Mutating a minibinder against a Bifidobacterium longum AAA superfamily ATPase

The target was an AAA superfamily ATPase from Bifidobacterium longum, possibly a single domain of it.

Target sequence: MEGVYERHIKPVLHDFAGKPFEGLCREWMWRESAAGRLPFRARAVGRWWDRQDEIDVMAVDNASDAAIVGEGKFRNAPVDRSVLNLLRDRAARTGIGQRTYLLFSLGGFDQSLIDDAAASQSDVQLVGIDELFHE

Starting binder sequence: MTPEDRKIWDEYYEVLKELRDLPAYASDAGHRAQVEKHRPIYERAEALYRKLERNRAQDPDSFRN

Predicted structure:
């Protein structure tokens, strides 16, 4: 069973709205890593994928013991909890046990997600475009 | 960041704020319709991103399960 689910088989030519946003998010992660504001200094930042799914942006530490995984939405609709839930499920398949989550959004976040991120010891951080452009 | 890159960066931020202020939608079809309705704004955002991307010239790593 060869890789019939490679990204190249799907009509990825029409998802141009997502690619620019992913690049912006990746650059943000590199900047935050260099500034020491991530849970670890990233060794690599890239895309993760398997036969079924992909994670838009993923950073790993030097030993690949911890990961920061992210999903970006380049749409003017608020990101909701279902996006986080799916990202958690995908991230579990990476095999990396220590994970934190980034949600990047053009259109903001719904209140339940904002409350989750504000909770003590939250493992999720919300990044809007104001944060993406804050130097 | 060079002054030219800073100008492109600032303009990109302004265009993304414009896109953020468009009416919300709930579906993939709604998103496609909004892109068509406001195509010049989306095209401007893409053009600005391409200018910034050229300065980096770096492909992201890929991690496979």
């Amino acid at each position: 069973m060869e890789g019939v689910y490679e990204r190249h088989i799907k009509p990825v030519l029409h998802d141009f709205a997502g690619k620019p946003f992913e690049g912006l998010c990746r650059e943000w992660m590199w900047r935050e890593s260099a500034a020491g504001r991530l849970p670890f200094r990233a060794r690599a930042v890239g895309r993760w994928w398997d036969r079924q799914d992909e994670i838009d942006v993923m950073a790993v530490d030097n030993a690949s013991d911890a990961a920061i995984v992210g999903e970006g939405k380049f749409r003017n609709a608020p990101v909701d909890r279902s996006v986080l839930n799916l990202l958690r499920d995908r991230a579990a398949r990476t095999g990396i046990g220590q994970r934190t989550y980034l949600l990047f959004s053009l259109g903001g976040f719904d209140q339940s997600l904002i409350d989750d991120a504000a909770a003590s010891q939250s493992d999720v951080q919300l990044v809007g475009i104001d944060e993406l452009f804050h130097e | 960041m060079t002054p030219e890159d800073r100008k492109i960066w600032d303009e990109y931020y302004e265009v993304l704020k414009e896109l953020r202020d468009l009416p919300a939608y709930a579906s993939d079809a709604g998103h496609r319709a909004q892109v068509e309705k406001h195509r010049p704004i989306y095209e401007r955002a893409e053009a600005l991103y391409r200018k910034l991307e050229r300065n980096r010239a770096q492909d992201p790593d890929s991690f496979r399960n």

All structures and binding effects described here were predicted by computation, and none was measured.

1. The first candidate made Y25L, Y49F and D61E in the starting binder, the initial reference. Tyr25 had contacted target Arg75 and Asn76, Tyr49 target Pro20 and Gly23, and Asp61 the backbone of target Arg47. The combination was predicted to weaken binding greatly. No reliable complex emerged, leaving the cause unclear.

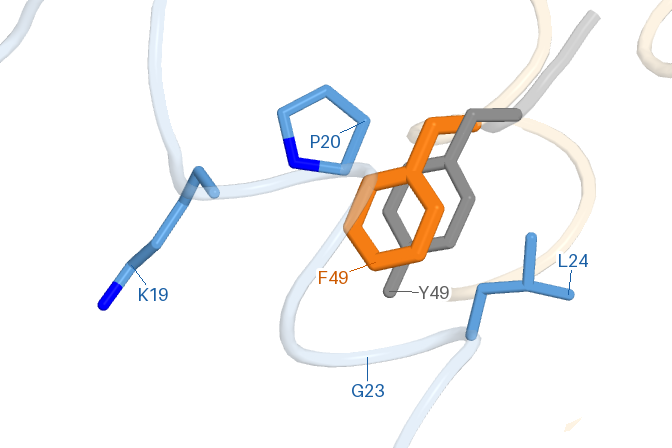
Y49F beside target Pro20, Gly23 and Leu24, with the old side chain gray, the new one orange and target residues blue. Here and below, any dashes link polar atoms that lie close in one sampled model; some don't hold up in repeat predictions, and the text doesn't count them.

2. L22M and R64P altered two binder loops. Leu22 had made a backbone hydrogen bond to target Asn76, and Arg64 had rested on target Trp49. This candidate was far superior by the score and became the reference. Met22 kept the bond, while Pro64 had no steady partner. Elsewhere, binder Tyr12 gained target Pro20 and the Phe21 backbone, although a salt bridge to target Arg75 disappeared. Proline may have stiffened the tail, but neither mutation was tested alone.

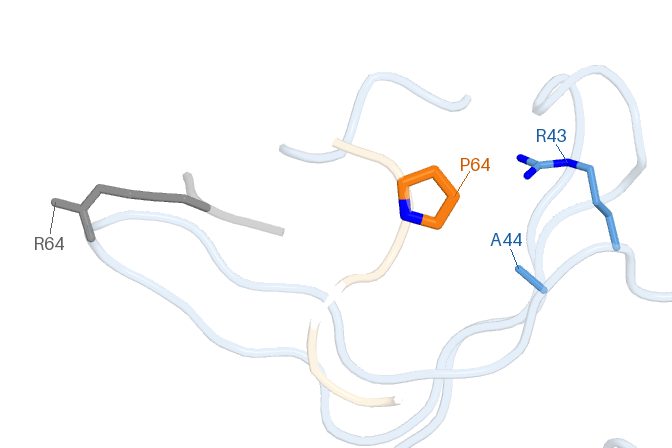
R64P near target Arg43 and Ala44, with the old binder overlaid on the new pose.

3. Next came P23L, Q58S and F63Q. Pro23 had grazed target Asn76, Gln58 had contacted target Ala44 and Val45, and Phe63 had lain against target Trp48, Met58, Val60 and their neighbors. Predicted binding was essentially unchanged. Leu23 packed against Asn76, but Ser58 and Gln63 retained almost no contact. The contacts did not explain why losing so much packing cost so little.

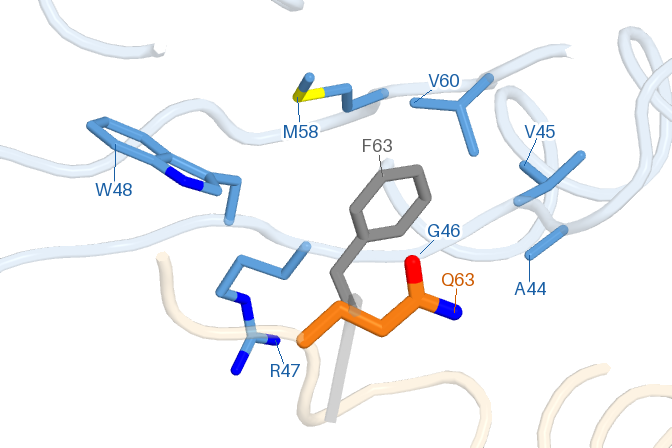
F63Q beside target Ala44, Trp48, Met58 and Val60.

4. W9Y, V35D and Q58W replaced Trp9, which touched target Phe133; Val35, against target His14, Phe16 and Ala17; and Gln58, beside target Ala44 and Val45. They were expected to hurt considerably. The binder shifted: Tyr9 added a hydrogen bond to target Arg31, Trp58 reached target Gly23 and Leu24, and Asp35 lost contact. A charge facing a largely nonpolar patch was one plausible cause.

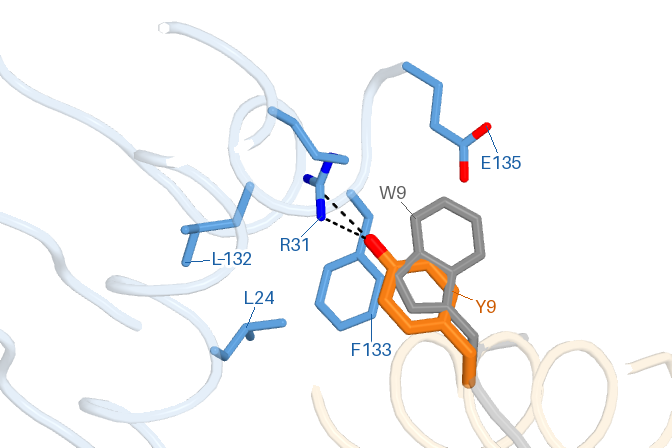
W9Y among target Leu24, Arg31 and Phe133.

5. R32K, Y42D and E46R all lay in the binder's second helix. Arg32 had brushed target Leu13, Tyr42 had covered target Phe16 and Ala17, and Glu46 had met target Lys19 and Pro20. The candidate was far inferior by the score. Lys32 and Asp42 made little contact, and Arg46 kept only Pro20. Aspartate probably suited the nonpolar surface poorly, and Lys19 may have repelled the arginine.

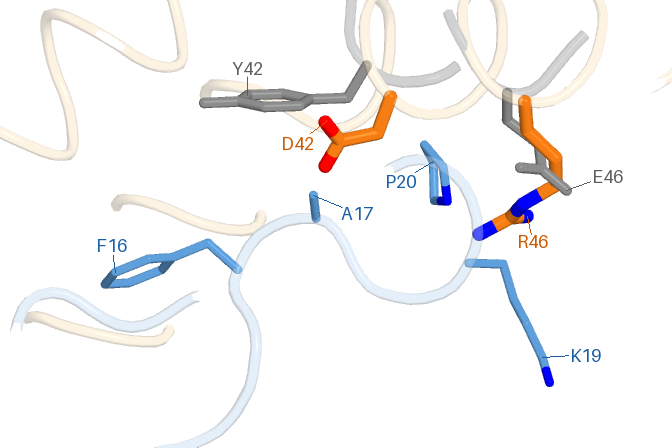
E46R and Y42D facing target Phe16, Ala17, Lys19 and Pro20.

6. Y42F removed a hydroxyl from the ring on target Phe16 and Ala17, while Q58G removed the side chain beside target Ala44 and Val45. The score hardly moved, and the reference stood. Phe42 additionally reached target Pro20 and Phe74, whereas Gly58 lost contact. The hydroxyl appeared dispensable.

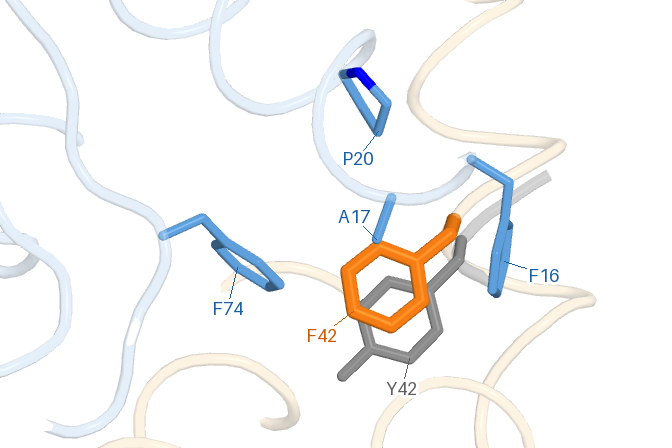
Y42F with target Phe16, Ala17, Pro20 and Phe74.

7. R20F was paired with Q58R. Arg20 had packed against target Ile129 and formed a salt bridge with target Asp130, while Gln58 had bonded to the backbone of target Val45. Binding was predicted to diminish sharply, and the binder could not be placed with confidence. Phenylalanine cannot form a salt bridge, which may have contributed.

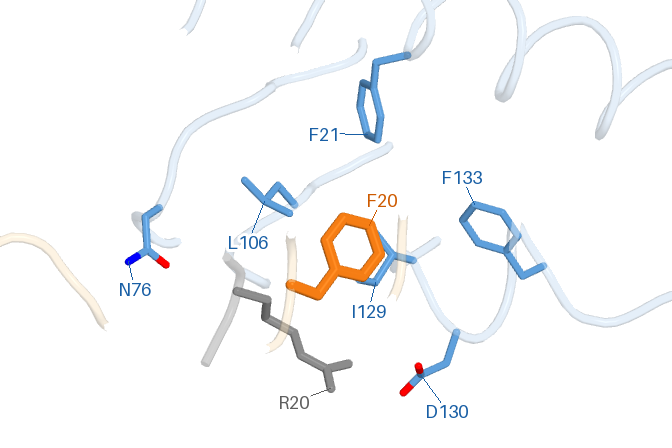
R20F near target Ile129 and Asp130, with the candidate overlaid on the reference pose.

8. H31S and V35F changed His31, hydrogen-bonded to target Asn76, and Val35, against target His14, Phe16 and Ala17. The pair was predicted to weaken binding substantially. The binder moved, leaving Ser31 without a partner and Phe35 on target Ile9. Serine was perhaps too short, or phenylalanine too bulky for valine's place.

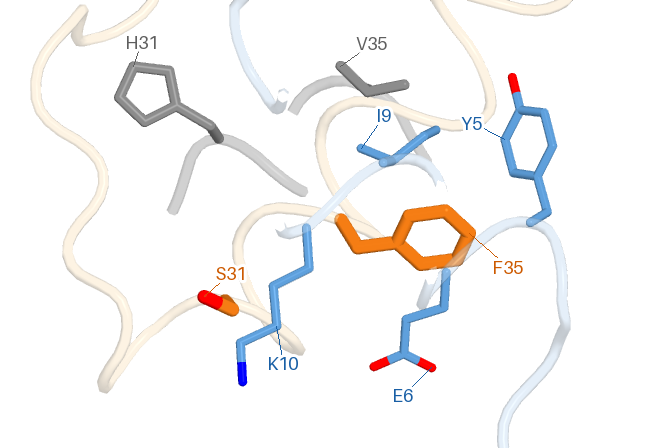
V35F and H31S with target Tyr5, Glu6, Ile9 and Lys10, the old binder overlaid on the new pose.

9. This candidate combined L16W, K17Q and Y49M. Leu16 had sat among target Phe74, Ile129 and Phe133, Lys17 had skimmed target Ile129 and Asp130, and Tyr49 had lain along the target helix from Pro20 to Glu27. It was much inferior by the score and gave no dependable pose. Tryptophan may have overfilled the hydrophobic site that held leucine.

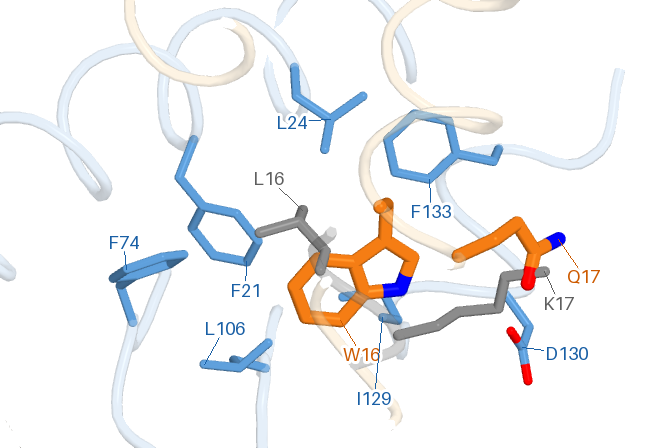
L16W and K17Q near target Phe74, Ile129 and Phe133, with the candidate overlaid on the reference pose.

10. W9F, H31F and Y42F placed phenylalanines where Trp9 had touched target Phe133, His31 target Asn76, and Tyr42 target Phe16 and Ala17. Together they were predicted to boost binding, and all three entered the reference. Phe9 added target Glu135, Phe31 spread across target Phe74, Arg75, Asn76 and Leu106, and Phe42 added target Pro20 and Phe74. Broader nonpolar packing at position 31 was a likely contributor, though it was not isolated.

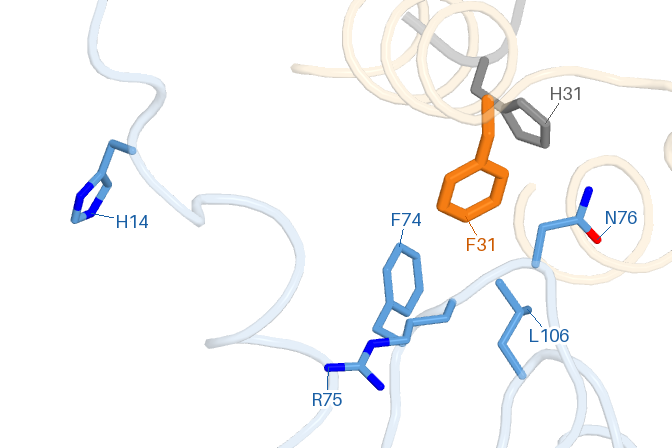
H31F beside target Phe74, Arg75, Asn76 and Leu106.

11. F42L, L52K and D61S followed. Phe42 had covered target Phe16, Ala17, Pro20 and Phe74, Leu52 had touched target Glu27, and Asp61 had paired with target Arg47. They were expected neither to help nor to hurt. Leu42 kept only Phe16, Lys52 stayed against Glu27, and Ser61 lost the salt bridge, which therefore seemed expendable.

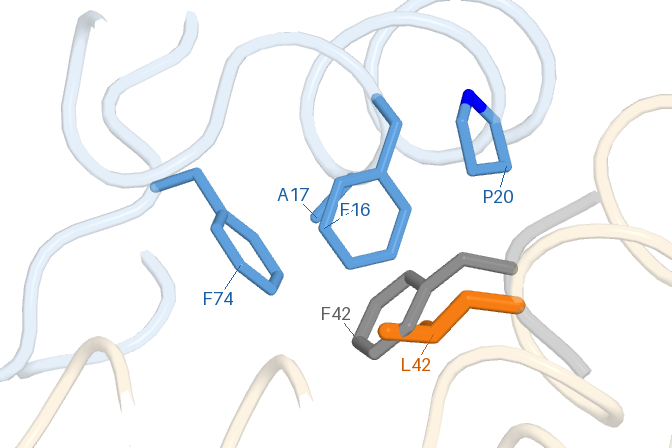
F42L against target Phe16, Ala17, Pro20 and Phe74.

12. F42L, again at the patch around target Phe16, was tried with M22L and Q58H. Met22 had only grazed target Asn76, and Gln58 had contacted target Trp30 and Val45. The candidate scored about level with the reference. Leu22 and His58 made only glancing contacts, and Leu42 held Phe16 alone. A smaller hydrophobic residue apparently sufficed at position 42.

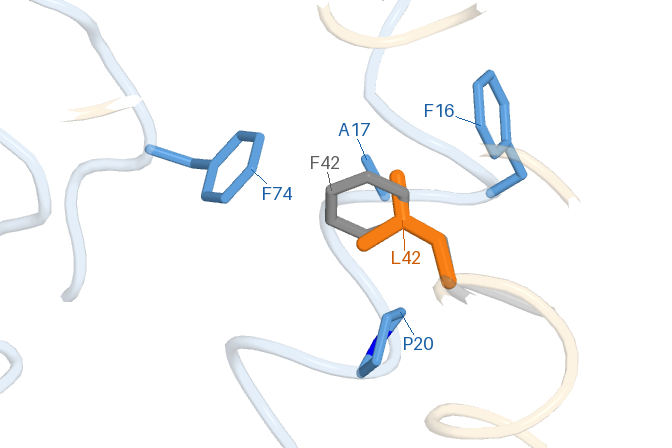
F42L with target Phe16 and nearby Ala17, Pro20 and Phe74.

13. E36F and P60D replaced Glu36, against target Phe16, and Pro60, whose backbone bonded to that of target Arg47. No appreciable change in binding was predicted. Phe36 touched the same Phe16, and Asp60 merely brushed target Arg43. The added ring found no new partner, perhaps explaining the lack of gain.

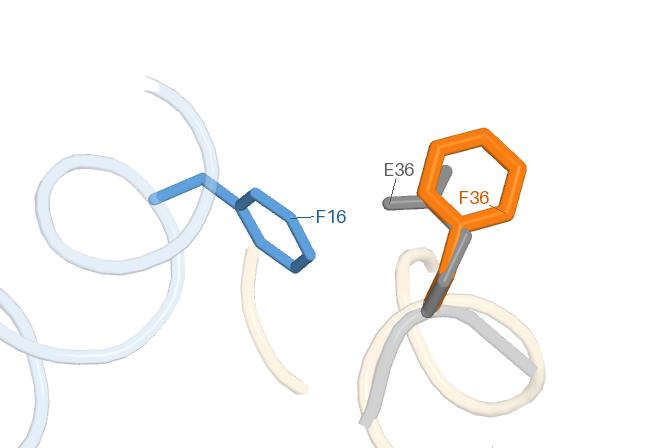
E36F next to target Phe16.

14. R20Y, R56M and P60Y changed Arg20 and Arg56, which formed salt bridges with target Asp130 and Glu27 respectively, and Pro60, bonded to the backbone of target Arg47. The set was expected to hurt badly. No trustworthy pose resulted, but removing two charge pairs at once offered a reasonable explanation.

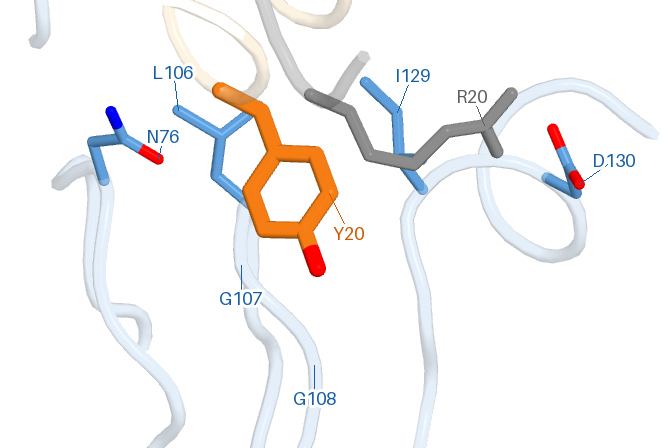
R20Y near target Leu106, Ile129 and Asp130.

15. D61R and N65E swapped charges around the binder's tail, where Asp61 had paired with target Arg47 and Asn65 had contacted target Trp48, Trp49 and Asp50. Predicted binding stayed much the same. Glu65 disengaged, but Arg61 took over Trp48 and the Trp49 backbone, and binder Ala57 bonded to target Val45. The tail seemed able to rearrange and compensate.

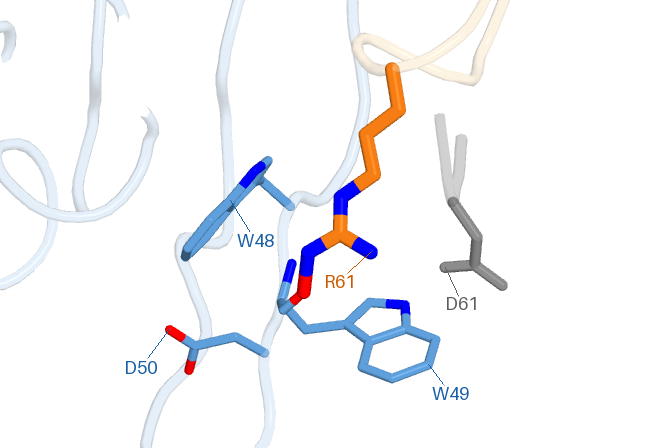
D61R beside target Trp48, Trp49 and Asp50, with the old binder overlaid on the new pose.

16. F9W and Y49F exchanged aromatic residues. Phe9 had touched target Phe133 and Glu135, and Tyr49 target Gly23, Leu24 and Glu27. The result was comparable to the reference by the score. Trp9 contacted target Leu24, Arg31 and Phe133, while Phe49 added target Pro20. Either ring seemed acceptable at each site, suggesting that the first candidate's decline owed more to its other mutations.

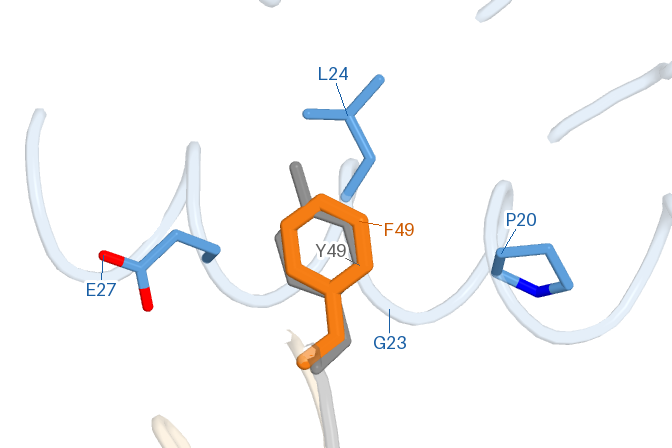
Y49F along target Pro20, Gly23, Leu24 and Glu27.

17. Y12F and Y13L were combined with P64V. Tyr12 and Tyr13 had both packed against target Phe133, hydrogen-bonding respectively to the target's Phe21 backbone and Asp130, while Pro64 had touched target Trp49. The mutations were predicted to diminish binding. Phe12 kept target Pro20 and Leu24, Leu13 kept Phe133, and Val64 lost contact. Both hydrogen bonds vanished, so the hydroxyls probably mattered.

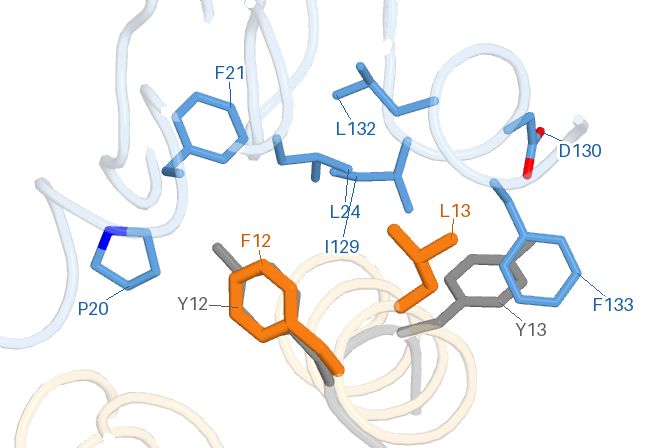
Y12F and Y13L among target Pro20, Phe21, Leu24, Asp130 and Phe133.

18. Y13M and F31T replaced Tyr13, on target Asp130 and Phe133, and Phe31, on target Phe74, Arg75, Asn76 and Leu106. A large loss of binding was predicted. Met13 touched target Leu24 and Phe133 without bonding to Asp130, and Thr31 scarcely reached Asn76. Binder Tyr12 and Leu16 also left Phe133. Both the lost hydrogen bond and the reduced packing may have counted.

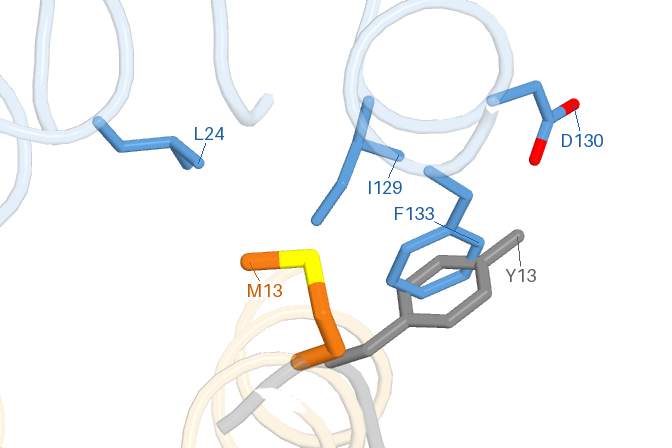
Y13M near target Leu24, Asp130 and Phe133.

19. K17N, R20W and Y49I altered Lys17, lightly touching target Ile129 and Asp130; Arg20, paired with that aspartate; and Tyr49, on target Gly23, Leu24 and Glu27. The candidate was inferior by the score. Asn17 remained peripheral, Ile49 traded Glu27 for target Pro20, and Trp20 packed against target Leu106, Gly107 and Ile129. That packing apparently did not replace the salt bridge, although the other mutations may have shared responsibility.

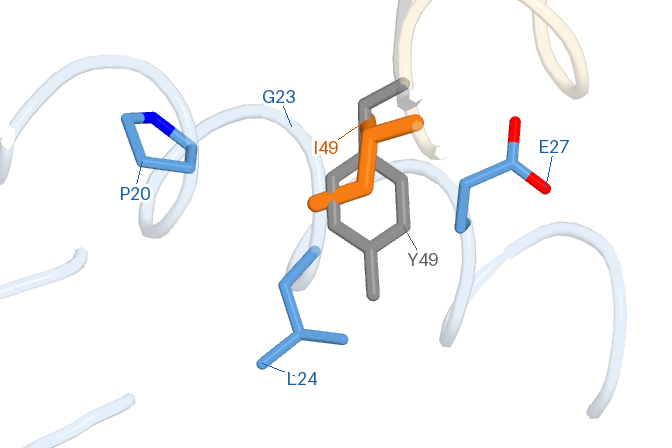
Y49I along target Pro20, Gly23, Leu24 and Glu27.

The best design was the tenth candidate, carrying W9F, L22M, H31F, Y42F and R64P. It was far superior to the start by the score, and its interface was modelled with confidence.

Final binder sequence: MTPEDRKIFDEYYEVLKELRDMPAYASDAGFRAQVEKHRPIFERAEALYRKLERNRAQDPDSFPN

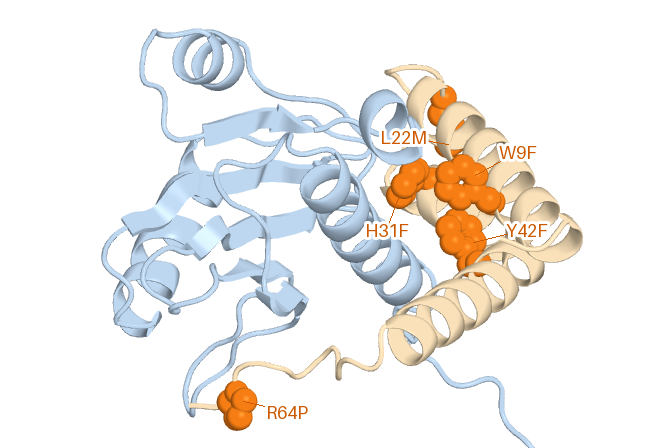
The final complex, with the target pale blue, the binder pale orange and side chains that differ from the start as orange spheres.

Because mutations always came in groups, the preferences of single positions remained inferences. In the binder's first helix, the predictions favored an aromatic residue at 9 against target Phe133, hydrogen-bonding tyrosines at 12 and 13, and leucine at 16 among target Phe21, Phe74, Ile129 and Phe133. They also favored arginine at 20, opposite target Asp130, since every candidate with an aromatic residue there scored lower.

In the second helix, they favored phenylalanine at 31 over target Phe74 and Leu106, with valine at 35 and a hydrophobic residue at 42 against target Phe16. An aromatic ring at 49 and arginine at 56 suited the surface around target Glu27. The tail tolerated considerable change, though Pro64 was best retained. The predictions argued against small polar residues at 31, aspartate at 35 or 42, extra bulk at 16 or 35, and removal of either hydrogen-bonding partner of target Asp130.